Designing a minibinder for an archaeal MPN domain-containing protein

The target is an MPN domain-containing protein from Archaea.

Target sequence: MQQISRIDRETLGFILGASRSSHPREFAGVLRAAGDVVKEVLILPGTLSSDESAVLRLHMLPIDPSACGTVHSHPSTSASPSGEDLAMFAKFGYIHIIAASPYDERSWKAYNHRGEEVILEVVG

Starting binder: PADFTVEFIADMSDRKAREFTRRLRRHMPGATIRRGREGGEQVVSVRLPRRRVARLALTALMIVRELLN

Computed backbone of the complex, before any changes:
């Protein structure tokens, strides 16, 4: 099992910016790593039209082994996982990031698959 | 609250589409879910409150990883 201990600064910046742009709607994505560093976010659908609908082709979901975890935002100020978050963390990936309002460098947290907080060093 | 519709499209068997739909319904109580086929592809249409769309997407990811891998 790959241990994830760090996150790329530009990647974190993207997560926080996407979360702010989506607020009050939740942003969601899949994380990919290079070595032990979270390096890439693949946005989950909901971005084609904001009016009333979206289309998601299932084969485009990033379910390959390089997908190390997930990220999503909360419109509240709490980066704590819900029961639904914990259930998903247990079943998909190794590392999970929650960003909360106001989506700055102090308003996000990372969790392992058991929902335990882990500290990711920001690098770059 | 405004409802939002997500259409999941996949080239999968009827059996797998029924299983995807069943699991999705279990994890997303209160969503209105319809399944059909358009052309050679399965279409699973989900209507739910807009605030739940990210949750729906994460749930679909989890199910697809379990079911289609």
């Amino acid at each position: 099992m790959q241990q994830i201990s760090r996150i790329d600064r530009e990647t974190l910046g993207f997560i926080l910016g996407a979360s702010r742009s989506s607020h009050p709607r939740e942003f969601a994505g899949v994380l990919r790593a290079a070595g032990d560093v979270v390096k890439e976010v693949l946005i989950l659908p909901g971005t084609l039209s904001s009016d009333e609908s979206a289309v998601l082709r299932l084969h485009m979901l990033p379910i390959d082994p390089s997908a190390c975890g997930t990220v999503h935002s909360h419109p509240s100020t709490s980066a704590s996982p819900s029961g639904e978050d914990l259930a998903m963390f247990a079943k998909f990936g190794y590392i999970h990031i929650i960003a909360a309002s106001p989506y700055d460098e102090r308003s996000w947290k990372a969790y392992n698959h058991r929902g335990e907080e882990v500290i990711l060093e920001v690098v770059g | 609250p405004a409802d939002f519709t997500v259409e999941f499209i996949a080239d999968m068997s009827d059996r797998k589409a029924r299983e995807f739909t069943r699991r999705l319904r279990r994890h997303m109580p209160g969503a209105t879910i319809r399944r059909g086929r358009e052309g050679g592809e399965q279409v699973v249409s989900v209507r739910l409150p807009r605030r739940r769309v990210a949750r729906l997407a994460l749930t679909a990811l989890m199910i697809v990883r379990e079911l289609l891998n």

All structures and binding outcomes here are computed predictions, not measurements.

Q: Should I expect the binder swaps Phe4→Lys, Glu7→Tyr and Leu58→Val to leave binding intact, or change it?

A: Change it, for the worse, the prediction says. In the binder's first strand, Lys4 gives up packing on target Ala54 and hydrogen-bonds to the backbone of Ser49 and Asp51, while Tyr7 adds contact with target Ser53 and Val55. In the second helix, Val58 loses target Leu44, His72 and Met88, though it gains Gly29 and Val30. Valine may underfill this pocket, but its effect is not isolated.

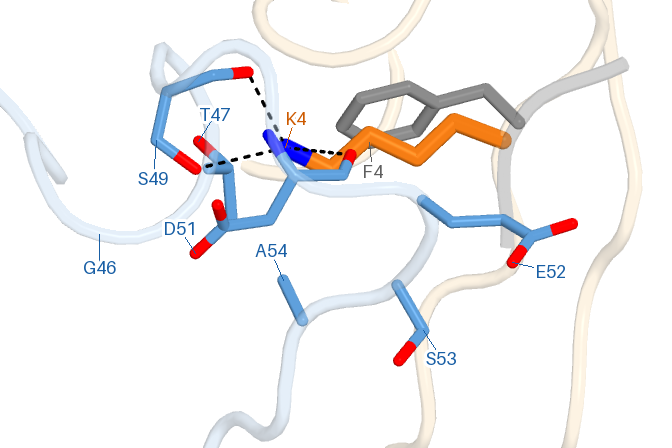
Phe4→Lys near target Ser49, Asp51 and Ala54, with the old side chain gray, the new one orange and target residues blue. These views use one predicted model apiece and draw its polar contacts as dashes; some don't hold up in repeat predictions, and the text doesn't count them.

Q: Can you tell me whether Leu58→Phe improves or worsens binding?

A: It worsens predicted binding greatly. The ring still meets target Leu44, Thr70 and Met88 and adds Gly29, but loses Ala28 and His72, and binder Leu61 comes off target Val30. Both side chains are hydrophobic, so the pocket seems to select for shape.

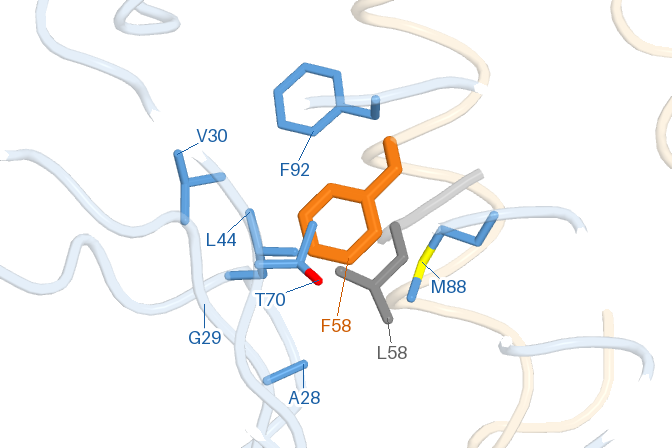
Leu58→Phe among target Ala28, Leu44, Thr70 and Met88.

Q: Is the variant with Ala54→Met and Arg55→His worse at binding than the baseline, the best design so far?

A: Yes, it is predicted to be worse. In the helix, Arg55 forms salt bridges with target Glu84 and Asp85, whereas the shorter, mostly neutral histidine only rests against Met88. Met54 leaves target Glu26 for Ala28, His72 and Met88, and binder Leu58 loses His72. Lost charge pairing and crowding could both contribute.

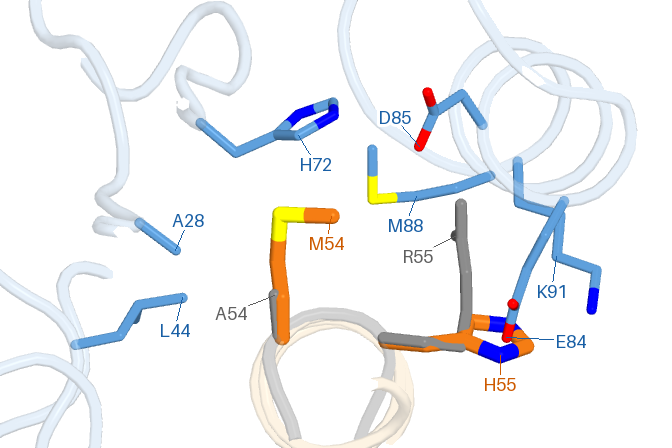
Ala54→Met and Arg55→His near target His72, Glu84, Asp85 and Met88, with the old binder overlaid on the new pose.

Q: Does Arg65→Lys confer improved recognition of the target?

A: No; predicted recognition is about the same, so the starting design remains the baseline. Near the helix's end, lysine keeps arginine's contact with target Phe92 and trades Ile63 for Lys91, while other contacts come and go. Neither side chain forms a salt bridge here, suggesting that their hydrocarbon stems do similar work.

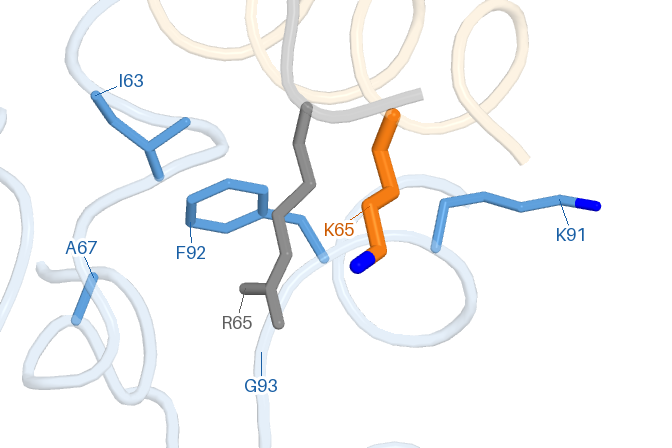
Arg65→Lys beside target Ile63, Lys91 and Phe92.

Q: Tell me plainly whether combining Ile9→Gln, Phe20→Arg and Leu61→Tyr helps or harms binding.

A: It harms predicted binding severely. In the baseline, loop residue Ile9 lies against target Val55 and Arg57, Phe20 in the first helix meets target Leu58, and Leu61 in the second meets Val30 and Phe92. The variant cannot be placed reliably, so its contacts are unknown. Putting polar groups on these largely oily surfaces is a plausible cause.

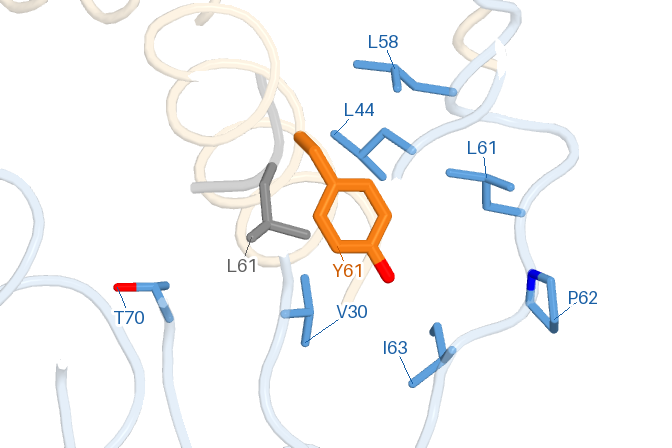
Leu61→Tyr with target Val30, Leu44 and Ile63.

Q: Should I expect Arg65→Phe to leave binding intact, or change it?

A: Change it, for the better, in the model, and Phe65 joins the baseline. It touches the same target residues as arginine, Ile63 and Phe92, so new partners do not explain the gain. An uncharged ring probably suits this hydrophobic patch better, especially with the target's positive Lys91 nearby.

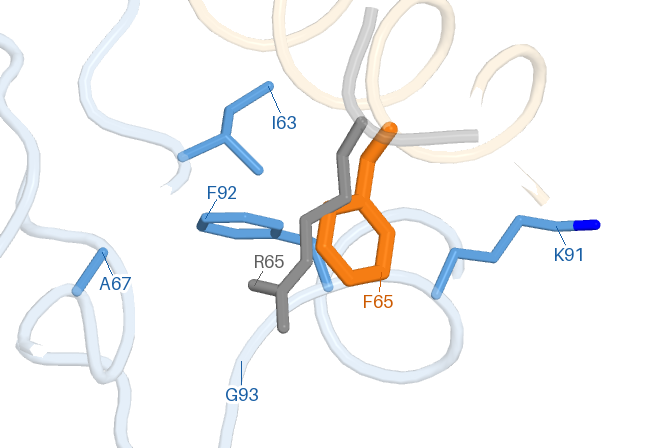
Arg65→Phe beside target Ile63, Lys91 and Phe92.

Q: Can you tell me whether Asp3→Tyr, Val6→Ile and Ile9→Pro together improve or worsen binding?

A: They improve predicted binding, and all are carried forward. The binder's first strand slides along its target partner by two residues. Where Asp3 only grazes target Glu52, Tyr3 makes backbone hydrogen bonds with Glu52 and Ala54. Position 6 goes from brushing target Ala54 to packing against Leu56 and Leu58. Pro9 rests on target Leu58 and His59, leaving Ile9's backbone pairing to binder Glu7. Proline has no backbone NH to donate and may force the shift, though no swap is tested alone.

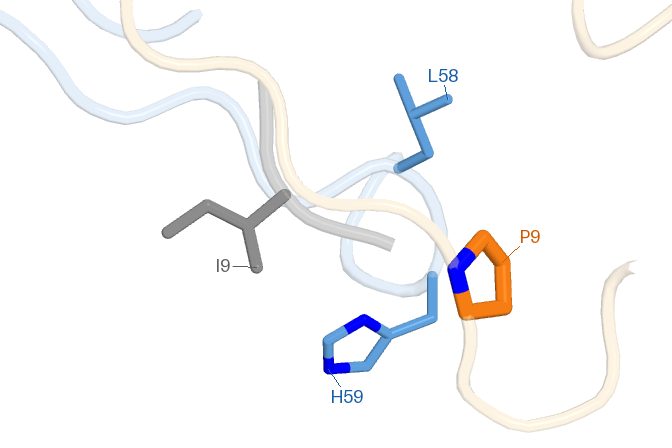
Ile9→Pro by target Leu58 and His59, with the old binder overlaid on the new pose.

Q: Is the variant with Glu7→Asp and Arg55→Leu worse at binding than the baseline?

A: Yes, far worse by prediction, with no dependable bound structure. In the baseline, Glu7 forms a salt bridge with target Arg57, and Arg55 with target Glu84 and Asp85. Aspartate has less reach and leucine has no charge, so both pairings may suffer.

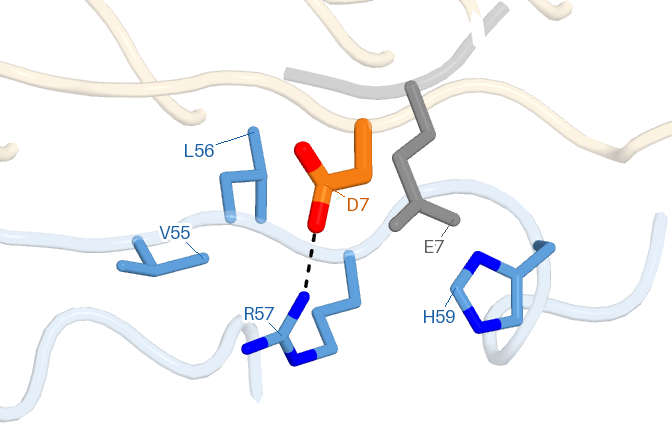
Glu7→Asp with target Val55, Leu56 and Arg57.

Q: Do Tyr3→Asp, Arg52→Asp and Leu58→Arg confer improved recognition of the target?

A: No, predicted recognition worsens sharply. Asp3 keeps its backbone pairing with target Ala54 but not Glu52, and the charge reversal at helix position 52 removes a salt bridge to target Glu84. Arg58 bonds to target His72 and Asp85 but loses Leu44 and Thr70. Its new salt bridge may not repay the cost of burying a charge.

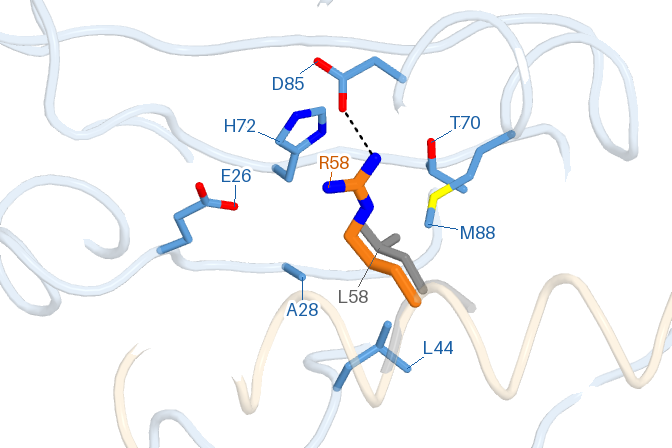
Leu58→Arg among target Ala28, His72, Asp85 and Met88.

Q: Tell me plainly whether pairing Phe4→Met with Ala57→Val helps or harms binding.

A: It helps predicted binding, and both swaps enter the baseline. Met4 touches only target Ala54, whereas Phe4 also reaches Pro45 and Leu56. In the helix, Val57 meets target Leu44, as alanine does. The larger valine might fit more snugly, but the contacts do not explain the gain.

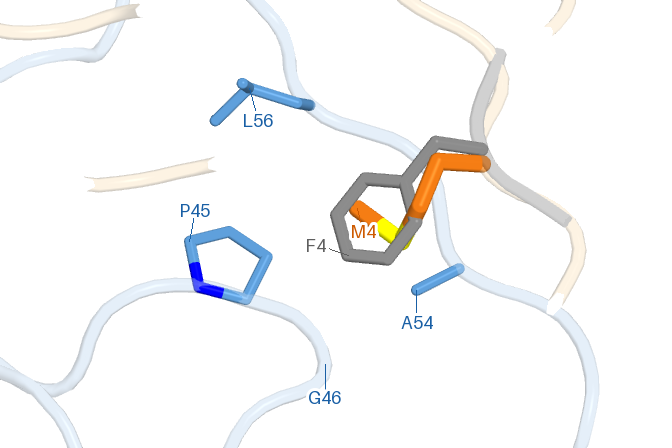
Phe4→Met near target Pro45, Ala54 and Leu56.

Q: Should I expect Glu7→Tyr, Arg55→Lys and Leu58→Val to leave binding intact, or change it?

A: Change it, much for the worse, in the model. Tyr7 keeps the strand pairing but loses the salt bridge to target Arg57. Lys55 pairs with target Asp85 but not Glu84, Val58 loses target His72, and the whole binder shifts. Several anchors seem to weaken at once.

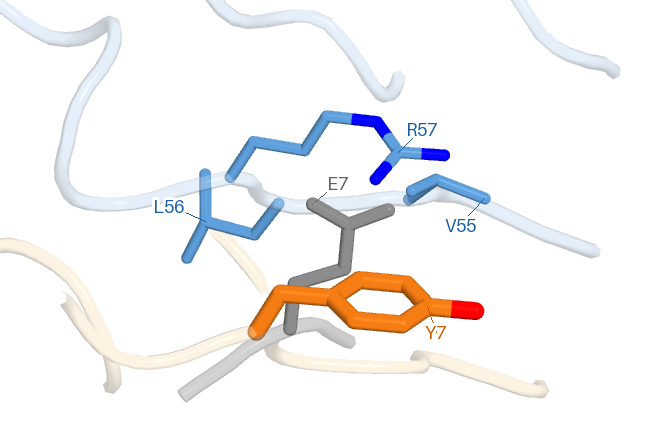
Glu7→Tyr alongside target Val55, Leu56 and Arg57.

Q: Can you tell me whether Phe20→Tyr with Phe65→Tyr improves or worsens binding?

A: It worsens predicted binding. Tyr20 still meets target Leu58, while Tyr65 keeps target Phe92 but loses Lys91. Neither added hydroxyl gains a hydrogen bond to the target, so either may be an uncompensated polar group on a nonpolar surface.

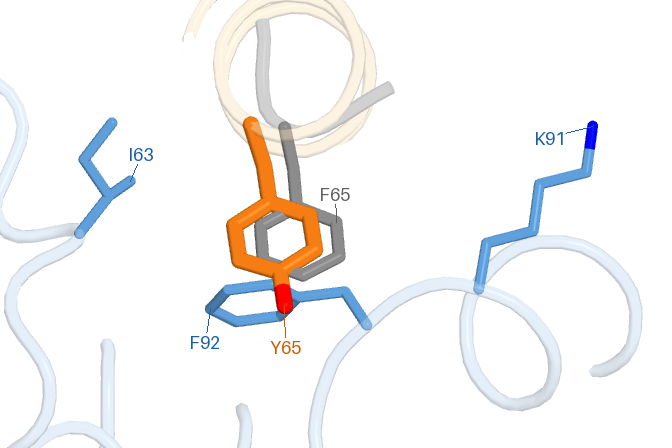
Phe65→Tyr beside target Ile63, Lys91 and Phe92.

Q: Is the variant with Glu7→Ser, Leu61→Tyr and Phe65→Gln worse at binding than the baseline?

A: Yes, it is predicted to be far worse. Ser7 loses target Val55 and the salt bridge to Arg57, and Gln65 retains only target Phe92. Tyr61 reaches more of the target than leucine, even hydrogen-bonding to the backbone of Pro62 and Asp64. Either the other losses outweigh this, or the bulky ring is itself a poor fit.

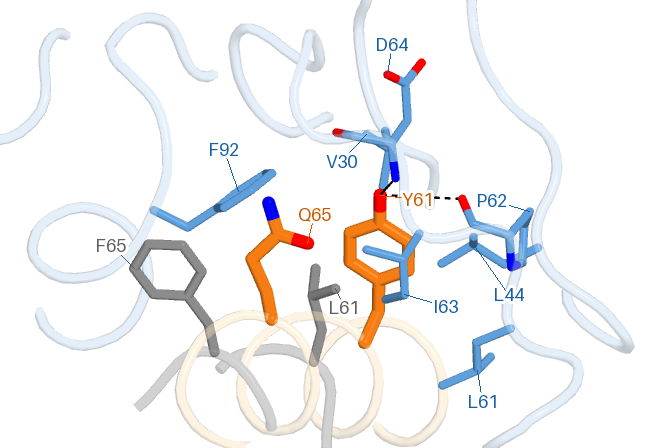
Leu61→Tyr and Phe65→Gln near target Val30, Pro62, Asp64 and Phe92.

Q: Do Tyr3→Leu, Thr5→Val and Val64→Leu confer improved recognition of the target?

A: No; computed recognition is essentially unaffected, and the baseline stays. Leu3 and Val5 keep their backbone hydrogen bonds, Leu3 adds target Ser53, and Leu64 in the helix adds target Ile63. Binder positions 3 and 5 work mainly through their backbone, which probably explains the tolerance.

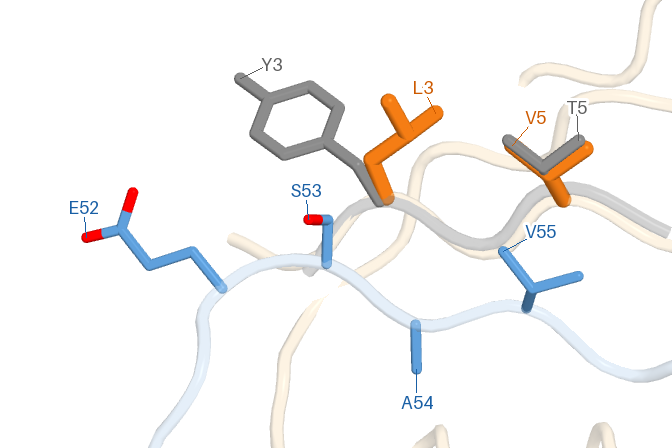
Tyr3→Leu and Thr5→Val along target Glu52 to Val55.

Q: Tell me plainly whether combining Pro9→Leu, Arg55→Lys and Leu68→Phe helps or harms binding.

A: It harms predicted binding greatly. Leu9 pairs with the backbone of target Leu56 and Leu58, the strand slips back toward its starting alignment, and Tyr3 loses its hydrogen bonds. This supports the idea that proline sets the alignment. However, Lys55 also loses arginine's salt bridges, and Phe68 at the helix's end leaves target Ile63, so the cause may be shared.

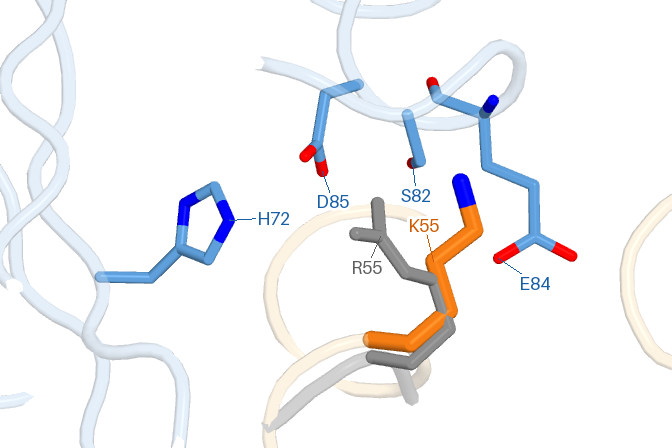
Arg55→Lys near target Glu84 and Asp85.

Q: Should I expect Phe8→Asn, Arg50→Leu and Leu61→Phe to leave binding intact, or change it?

A: Change it, for the worse, by a large predicted margin. In the loop, Asn8 loses target Leu58 and only brushes His59. Phe61 gains target Leu44 and Pro62 but leaves target Leu61, and the binder moves. Leu50 removes a positive charge near target Arg25, yet any relief is apparently outweighed by disturbed hydrophobic packing.

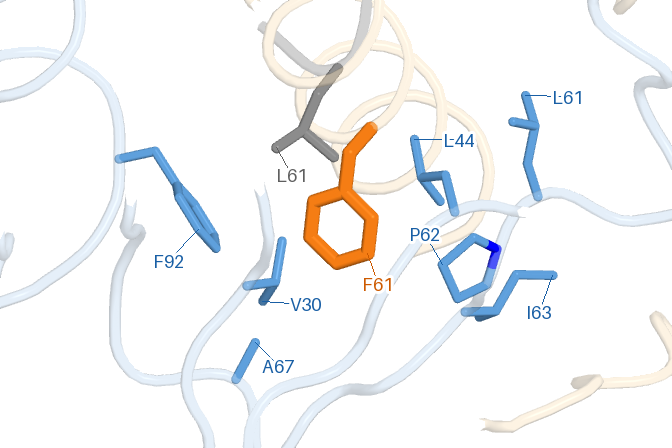
Leu61→Phe among target Val30, Leu44, Pro62 and Phe92.

Q: Can you tell me whether Pro1→Met, Ala2→Glu and Met4→Ala together improve or worsen binding?

A: They worsen predicted binding markedly. Pro1 and Ala2 only graze target Glu52; Met1 finds no stable partner, while Glu2 gains a salt bridge to target Arg25. Ala4 still meets target Ala54, but Tyr3 loses its backbone bond to Glu52. The strand's tip may loosen, though the contacts hardly explain so large a drop.

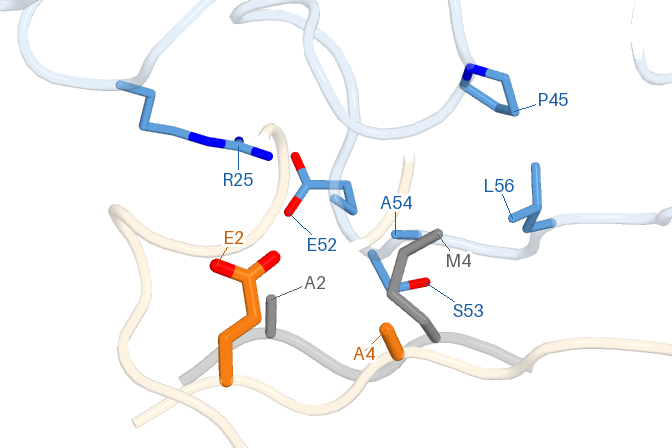
Ala2→Glu and Met4→Ala near target Arg25, Glu52 and Ala54.

The best design overall carries Asp3→Tyr, Phe4→Met, Val6→Ile, Ile9→Pro, Ala57→Val and Arg65→Phe. It is predicted to bind far better than the start, with a confidently modelled interface.

Final binder: PAYMTIEFPADMSDRKAREFTRRLRRHMPGATIRRGREGGEQVVSVRLPRRRVARLVLTALMIVFELLN

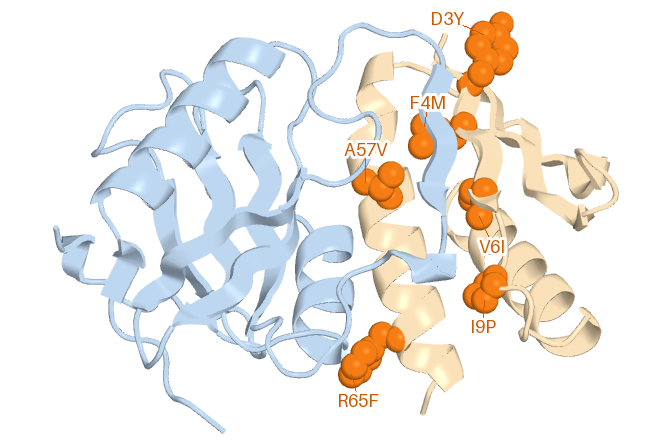
The final complex, with the target pale blue, the binder pale orange and side chains that differ from the start as orange spheres.

The predictions favor a binder that offers this target both a strand and a helix. Binder positions 3, 5 and 7 pair with the backbone of target Glu52, Ala54, Leu56 and Leu58, with Pro9 apparently holding the alignment. Glu7 complements target Arg57, while hydrophobic Ile6, Phe8 and Phe20 gather around target Leu58.

On the helix, they favor arginines at 52 and 55 facing the target's acidic Glu84 and Asp85 patch, leucine at 58 in the pocket by target Thr70 and Met88, and Leu61 and Phe65 against target Phe92. They argue against resizing or charging binder Leu58, putting rings at 61, making the hydrophobic contacts polar, or replacing Glu7 or Arg55, although most of these warnings rest on combined swaps.